Fitting a helical minibinder to maize nitrate reductase

A protein surface made of strands and loops offers a binder an awkward mix of greasy side chains, charges and exposed backbone. Covering the greasy parts pays, but any polar group buried along the way needs a partner to replace the water it loses. That was the problem for a 90-residue minibinder against the FAD-binding domain of nitrate reductase [NADH] 1 from Zea mays. Every structure and binding outcome described here was computed, not measured.

Target sequence: REKIHCRLVGKKELSRDVRLFRFSLPSPDQVLGLPIGKHIFVCASIEGKLCMRAYTPTSMVDEIGHFDLLVKVYFKNEHPKFPNGGLMTQYLDSLPVGSYIDVKGPLGHVEYT

Starting binder sequence: GEAEEREKQEAFFETAGQMFAAQLVMLMLYMREKGFSKKEKKKEFKKFRKKLKKEFKKYLKKHPKYVVDEDYFLSEFDDAADVLEKELLK

Modelled complex:
């Protein structure tokens, strides 16, 4: 499995804690090609630590040159069992447009048929 | 416990439910592109939601160390799925 480097090209605040992120693929002719029921890993170095988290892209499988992630951000002090919230989702929320992430995949648990 | 174990618990917390629930968004987009009727969308959404919840339960049981309260995660999945189902009916 090779990592691909994807640039954040769009960021939309859909609600207080939900974001729609759009990332470009390395080539404008490339497709992610992810079947329904599969997921990718987003990889990032956060505060000197390599972090990996699974996400299901929420764009069409034949979308050319980019993919979207619909992400709920888990903020600090809003979740009693996890007072620090979500490290990756807070990191993604902090990224300026033009930043890069690494992506690995696809993997999956469920298929739609 | 271990810093590695805590990191896995936190990773599981912020990803597991939304990773599975987002599959419903993918299905919604697919059905809209293919021109499914409202009745077909409702039927297929409910069918896939049930399948996803069963797979989510299996996923949680594979990781008992990182799942302190299974009902918490299942409730988070159902809450997200309820919102998406209401959005589908609009």

At the start, the binder's first helix made most of the contacts. Each step was compared with the reference, the best design up to that point, and its swaps were kept only if it became the new reference. Swaps always refer to binder residues.

The first step, F20->P + V25->I, was predicted to be harmful. The larger I25 reached target L70 as well as T58, but P20 lost the phenylalanine's contact with target H109. The pose shifted, and binder M19 lost its backbone hydrogen bond to target T56. Proline disrupts helices, making it the likelier culprit, though neither swap was tested alone.

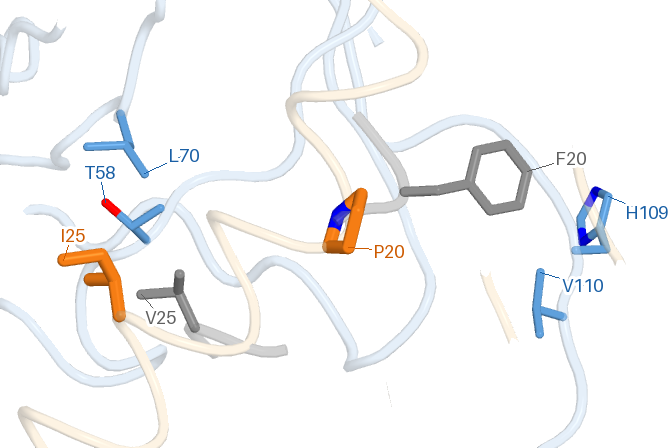
V25->I and F20->P near target T58, L70, H109 and V110, with old side chains gray, new ones orange and target residues blue. These views use one predicted model apiece and draw its polar contacts as dashes; a bond that most other predictions lack is treated as absent in the text.

With Q23->L + Y59->L, the modelled interaction got weaker. Binder Q23 had hydrogen-bonded to target T56 and the backbone of G37 and K38, which a leucine side chain cannot do. Binder Y59 had rested against target H109. Neither leucine found a lasting contact, and the binder moved.

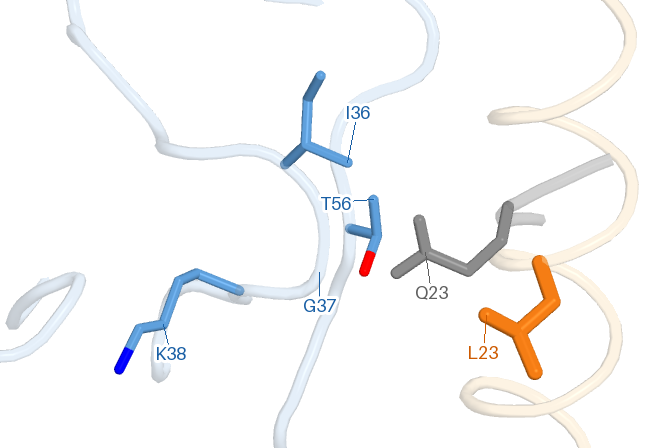
Q23->L beside target I36, G37, K38 and T56.

T15->E + M19->D + R32->K + E44->Y left predicted binding about the same. In a shifted pose, E15 added a hydrogen bond to the backbone of target A54, while D19 bonded to target T56 but left H39 and A54. Y44 lost the bond to target Y112, and position 32 stayed out of contact. Gains and losses may have cancelled.

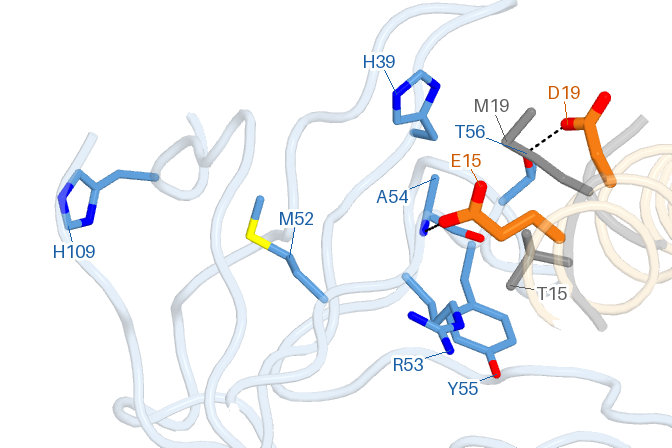
M19->D and T15->E with target residues including H39, R53, A54 and T56.

Q18->N was predicted to bind far more tightly and became the reference. Both amides hydrogen-bonded to the backbone of target K72, but asparagine, one methylene shorter, also nestled against target V71 and K72. Binder V25 reached target L70, and on the third helix, Y72 and E76 met target H79 and Y74 respectively. Binder M19 let go of target H39, A54 and T56. The shorter side chain may have let the binder settle closer to this strand.

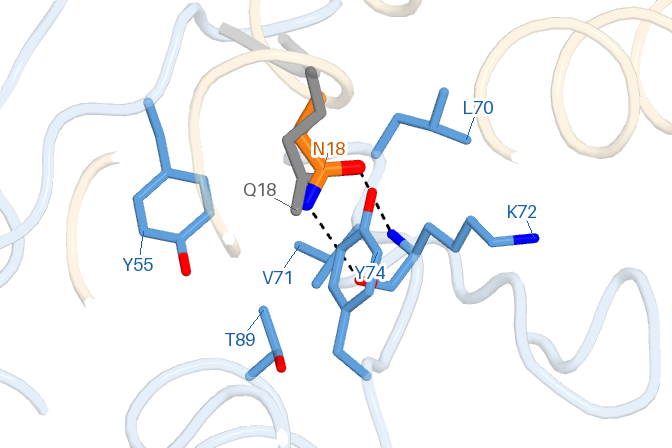
Q18->N among target Y55, L70, V71, K72, Y74 and T89.

F13->G + N18->Q + E76->Q + V83->A made binding less likely, by the model. Binder F13 had lain against target Y74, F82 and G85, whereas glycine only grazed Y74. Q76 replaced a salt bridge to target K72 with a hydrogen bond, and A83 kept target V18 but lost L14 and S15. Q18 held its backbone bond and touched more of the target. Trading a ring for helix-loosening glycine is a plausible cost, but the blame cannot be divided.

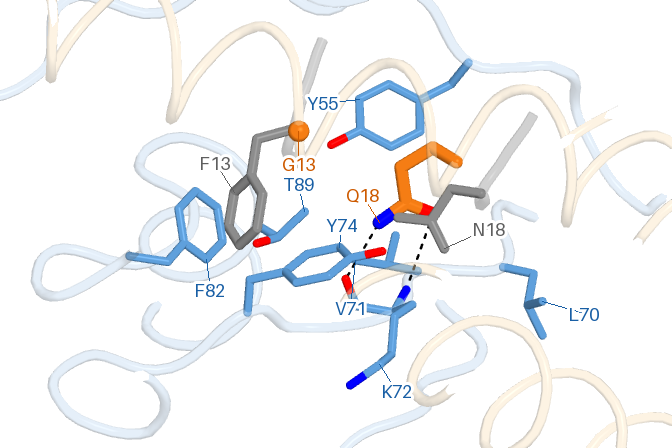
N18->Q and F13->G near target V71, K72, Y74 and F82.

The next step, E33->W + E87->M, was predicted to bind more weakly. Binder E33 had only brushed target M60, and tryptophan found no stable partner. M87 skimmed target L14 and L70, where glutamate had sat firmly against L14. Binder N18 also lost its close fit with target V71 and K72, so the added hydrophobic surface apparently bought little.

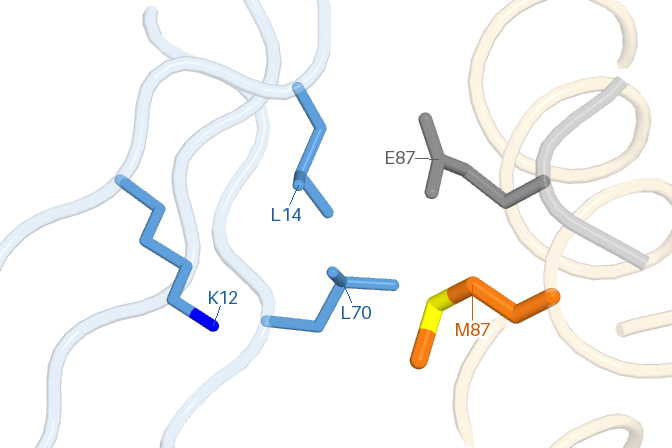
E87->M beside target K12, L14 and L70.

E2->L + A3->S + N18->Q + K86->R weakened the modelled interaction greatly. Binder positions 2 and 3 stayed clear of the target, and R86 hardly reached target S15. Q18 retained the backbone bond but lost the snug contact with target V71 and K72, while binder V25 and Y72 parted from target L70 and H79. This reversal of earlier gains points to position 18, without isolating it.

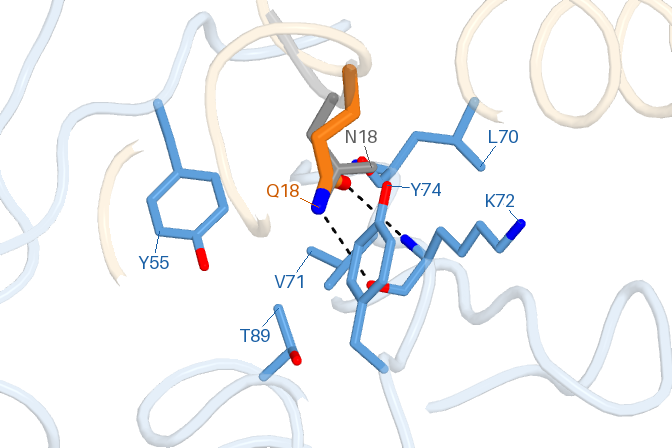
N18->Q with target Y55, L70, V71, K72, Y74 and T89.

On its own, T15->V was predicted to be harmful. Valine resembles threonine with a methyl in place of the hydroxyl, and both leaned on target R53. Yet the pose shifted, separating binder A22, V25 and L29 from target T56, T58 and S59. The local contact does not explain that movement.

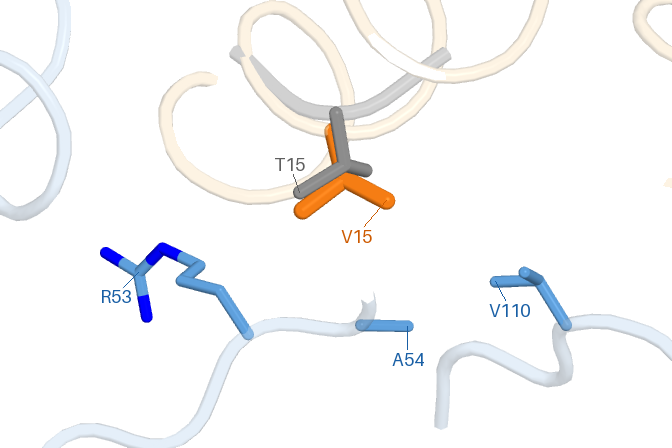
T15->V near target R53, A54 and V110.

K86->R alone was predicted to be harmless, with no gain to carry forward. Lysine had made no lasting contact, and arginine kept the charge while just grazing target L14 and S15. This swap was therefore unlikely to have driven the large loss when it appeared alongside N18->Q.

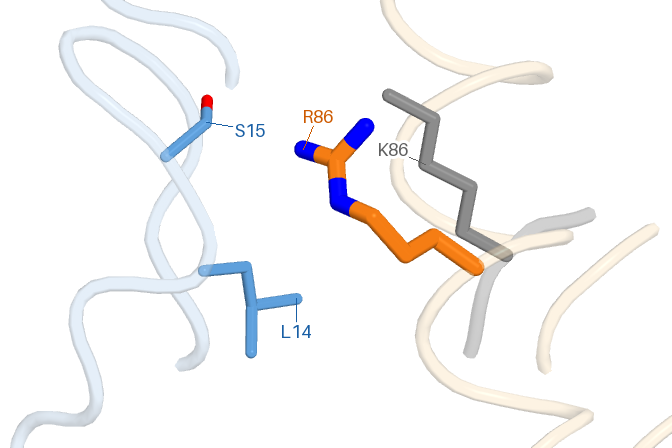
K86->R beside target L14 and S15.

By the model, N18->Y + E33->F was far less likely to bind. Tyrosine lay against target V18, L70 and K72 but gave up the hydrogen bond to the K72 backbone, and F33 found no partner. Binder V25, M26 and L29 lost contacts with target L70, T58 and S59. A ring at position 18 may have been too bulky to leave the helix seated as before.

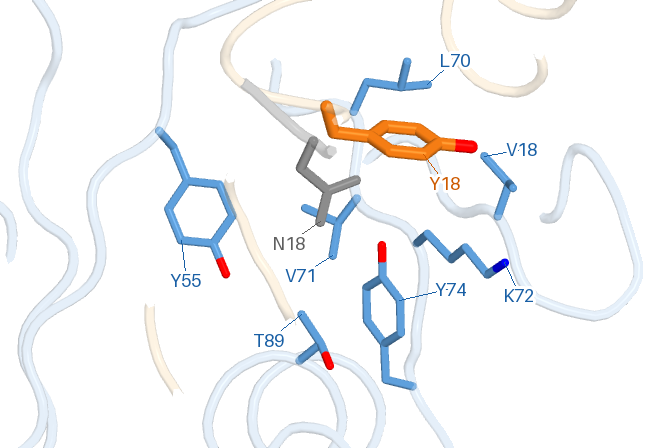
N18->Y among target residues including V18, L70, V71 and K72.

With F13->L + A16->S, the modelled interaction got stronger, and both swaps entered the reference. Leucine kept contact with target Y74 and F82, though not G85, while position 16 had no steady contact before or after. Binder R6 gained target P83, and binder E10 reached target F82 and hydrogen-bonded to the N84 backbone. A smaller hydrophobic side chain may have suited this loop better, although a contribution from serine cannot be excluded.

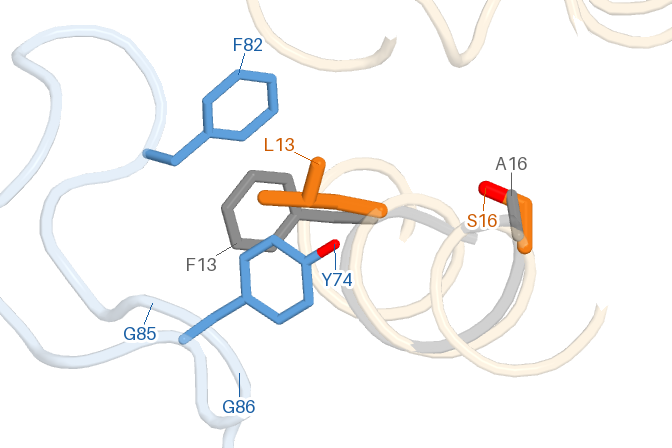
F13->L and A16->S near target Y74, F82, G85 and G86.

M26->I + L29->N + V83->A + E87->D was predicted to be slightly helpful and was carried forward. N29 exchanged leucine's contact with target S59 for a hydrogen bond to the backbone of target T58, which position 26 continued to touch. D87 stayed against target L14 and added a salt bridge to K12, while A83 kept only target V18. Binder V25 also reached target L20. The new polar pairings may have narrowly outweighed the lost packing.

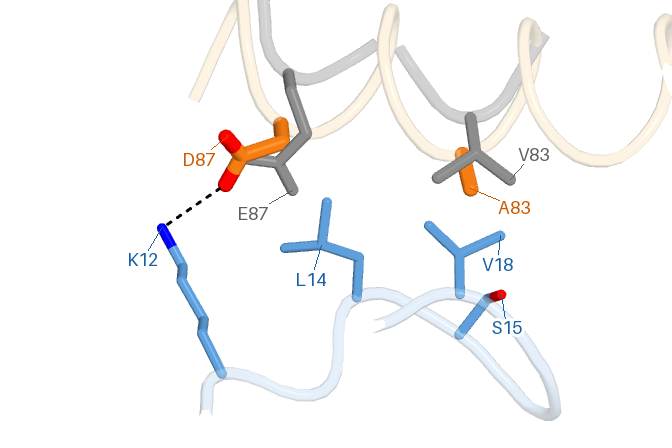
V83->A and E87->D beside target K12, L14, S15 and V18.

G17->N + V25->H + A83->Y + D87->K was predicted to bind far more weakly. Reversing the charge at position 87 removed the salt bridge to target K12 and the contact with L14. H25 hydrogen-bonded to target T58 but lost L20, bringing a polar ring to a largely greasy patch. Y83 left target V18 for L14, bonding to its backbone, and position 17 still only brushed target Y74. The swaps at 25 and 87 are the chemical suspects, though neither was isolated.

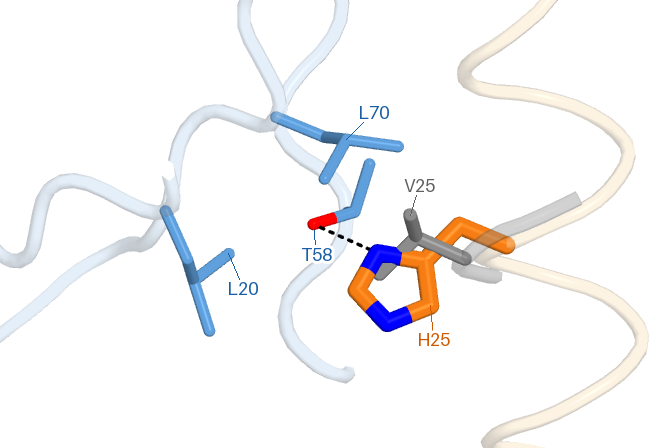
V25->H with target L20, T58 and L70.

A11->D + N18->W + V68->I + F73->M was predicted to be very harmful. D11 gained a salt bridge to target R53, but tryptophan abandoned target V71 and K72, lying instead against Y55, T56, T58, L69 and L70 and bonding to the T56 backbone. I68 and M73 both lost target F82, and binder E10 lost its bonds to target N84. The new contacts apparently could not repay the disruption at the strand and loop.

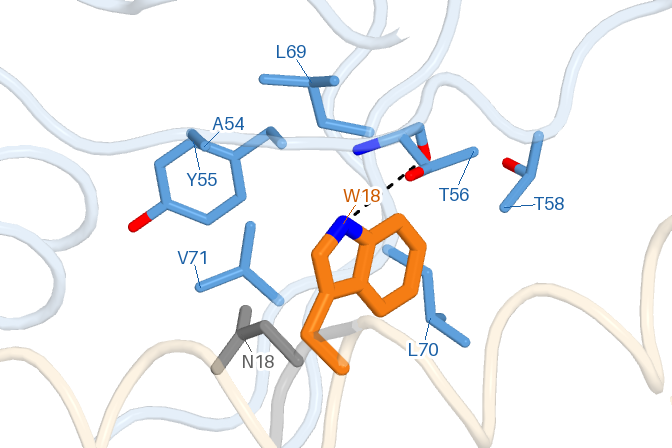
N18->W among target residues including Y55, T56, T58, L69 and L70.

N18->Q + A21->G + I26->L + E76->Q made little difference to predicted binding, so the reference stood. This time glutamine hydrogen-bonded to the backbone of target T56 and L70 instead of K72. G21 loosened its contact with target L70, L26 stayed on target T58, and Q76 traded the salt bridge to target K72 for a hydrogen bond. The cost of glutamine at 18 thus seemed to depend on its surroundings, and the nearby glycine may have made room for it.

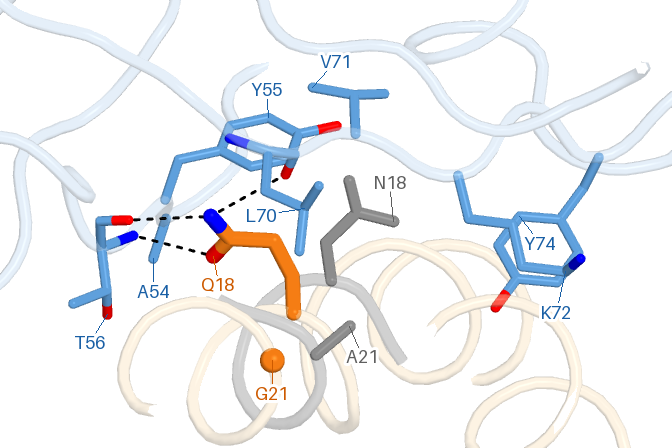
N18->Q and A21->G near target Y55, T56, L70, V71 and K72.

V68->E was also neutral in the model and was not kept. From a binder loop, valine had touched target K81 and F82. Glutamate kept only the lysine contact and formed no salt bridge, perhaps because exposed charges are well served by water.

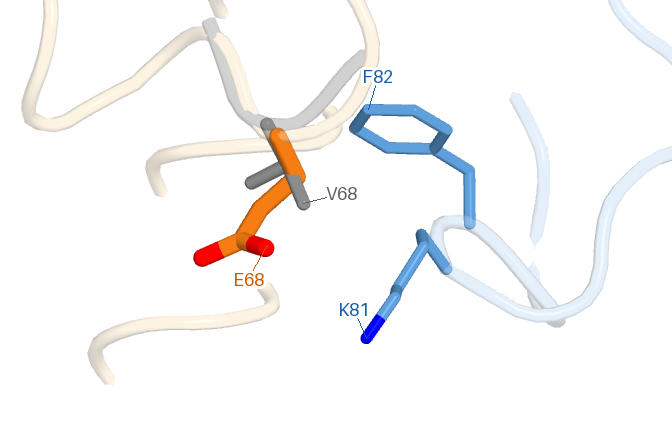
V68->E beside target K81 and F82.

The best design of the series carried F13->L + A16->S + Q18->N + M26->I + L29->N + V83->A + E87->D. It was predicted to bind far more tightly than the start, with a confidently modelled interface.

Final binder sequence: GEAEEREKQEAFLETSGNMFAAQLVILMNYMREKGFSKKEKKKEFKKFRKKLKKEFKKYLKKHPKYVVDEDYFLSEFDDAADALEKDLLK

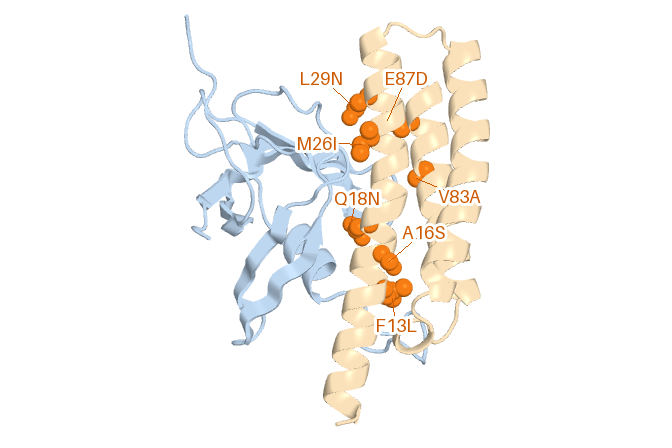
The final complex, with the target pale blue, the binder pale orange and side chains that differ from the start as orange spheres.

For this target, the predictions most clearly favor a small amide at binder position 18, bonded to the backbone of target K72 and fitted against Y55 and V71. In the favored design, binder E14 paired with target R53 and hydrogen-bonded to the backbone of L87, M88 and T89, though it was never varied. Modest hydrophobic side chains flanked these polar anchors: binder L13 against target Y74 and F82, and binder V25 against target L20, T58 and L70. Binder E10, Y72 and F73 helped hold the target loop around F82.

Farther out, the predictions more tentatively favor an amide at binder position 29 for the target T58 backbone and an acid at 87 for target K12. Binder E76 paired with target K72, though its charge did not appear essential, and binder positions 68 and 86 tolerated their single swaps. The models argue against valine at binder position 15 and, from combined swaps only, against aromatic rings at 18 or 33, glycine at 13, proline at 20, histidine at 25 and a positive charge at 87.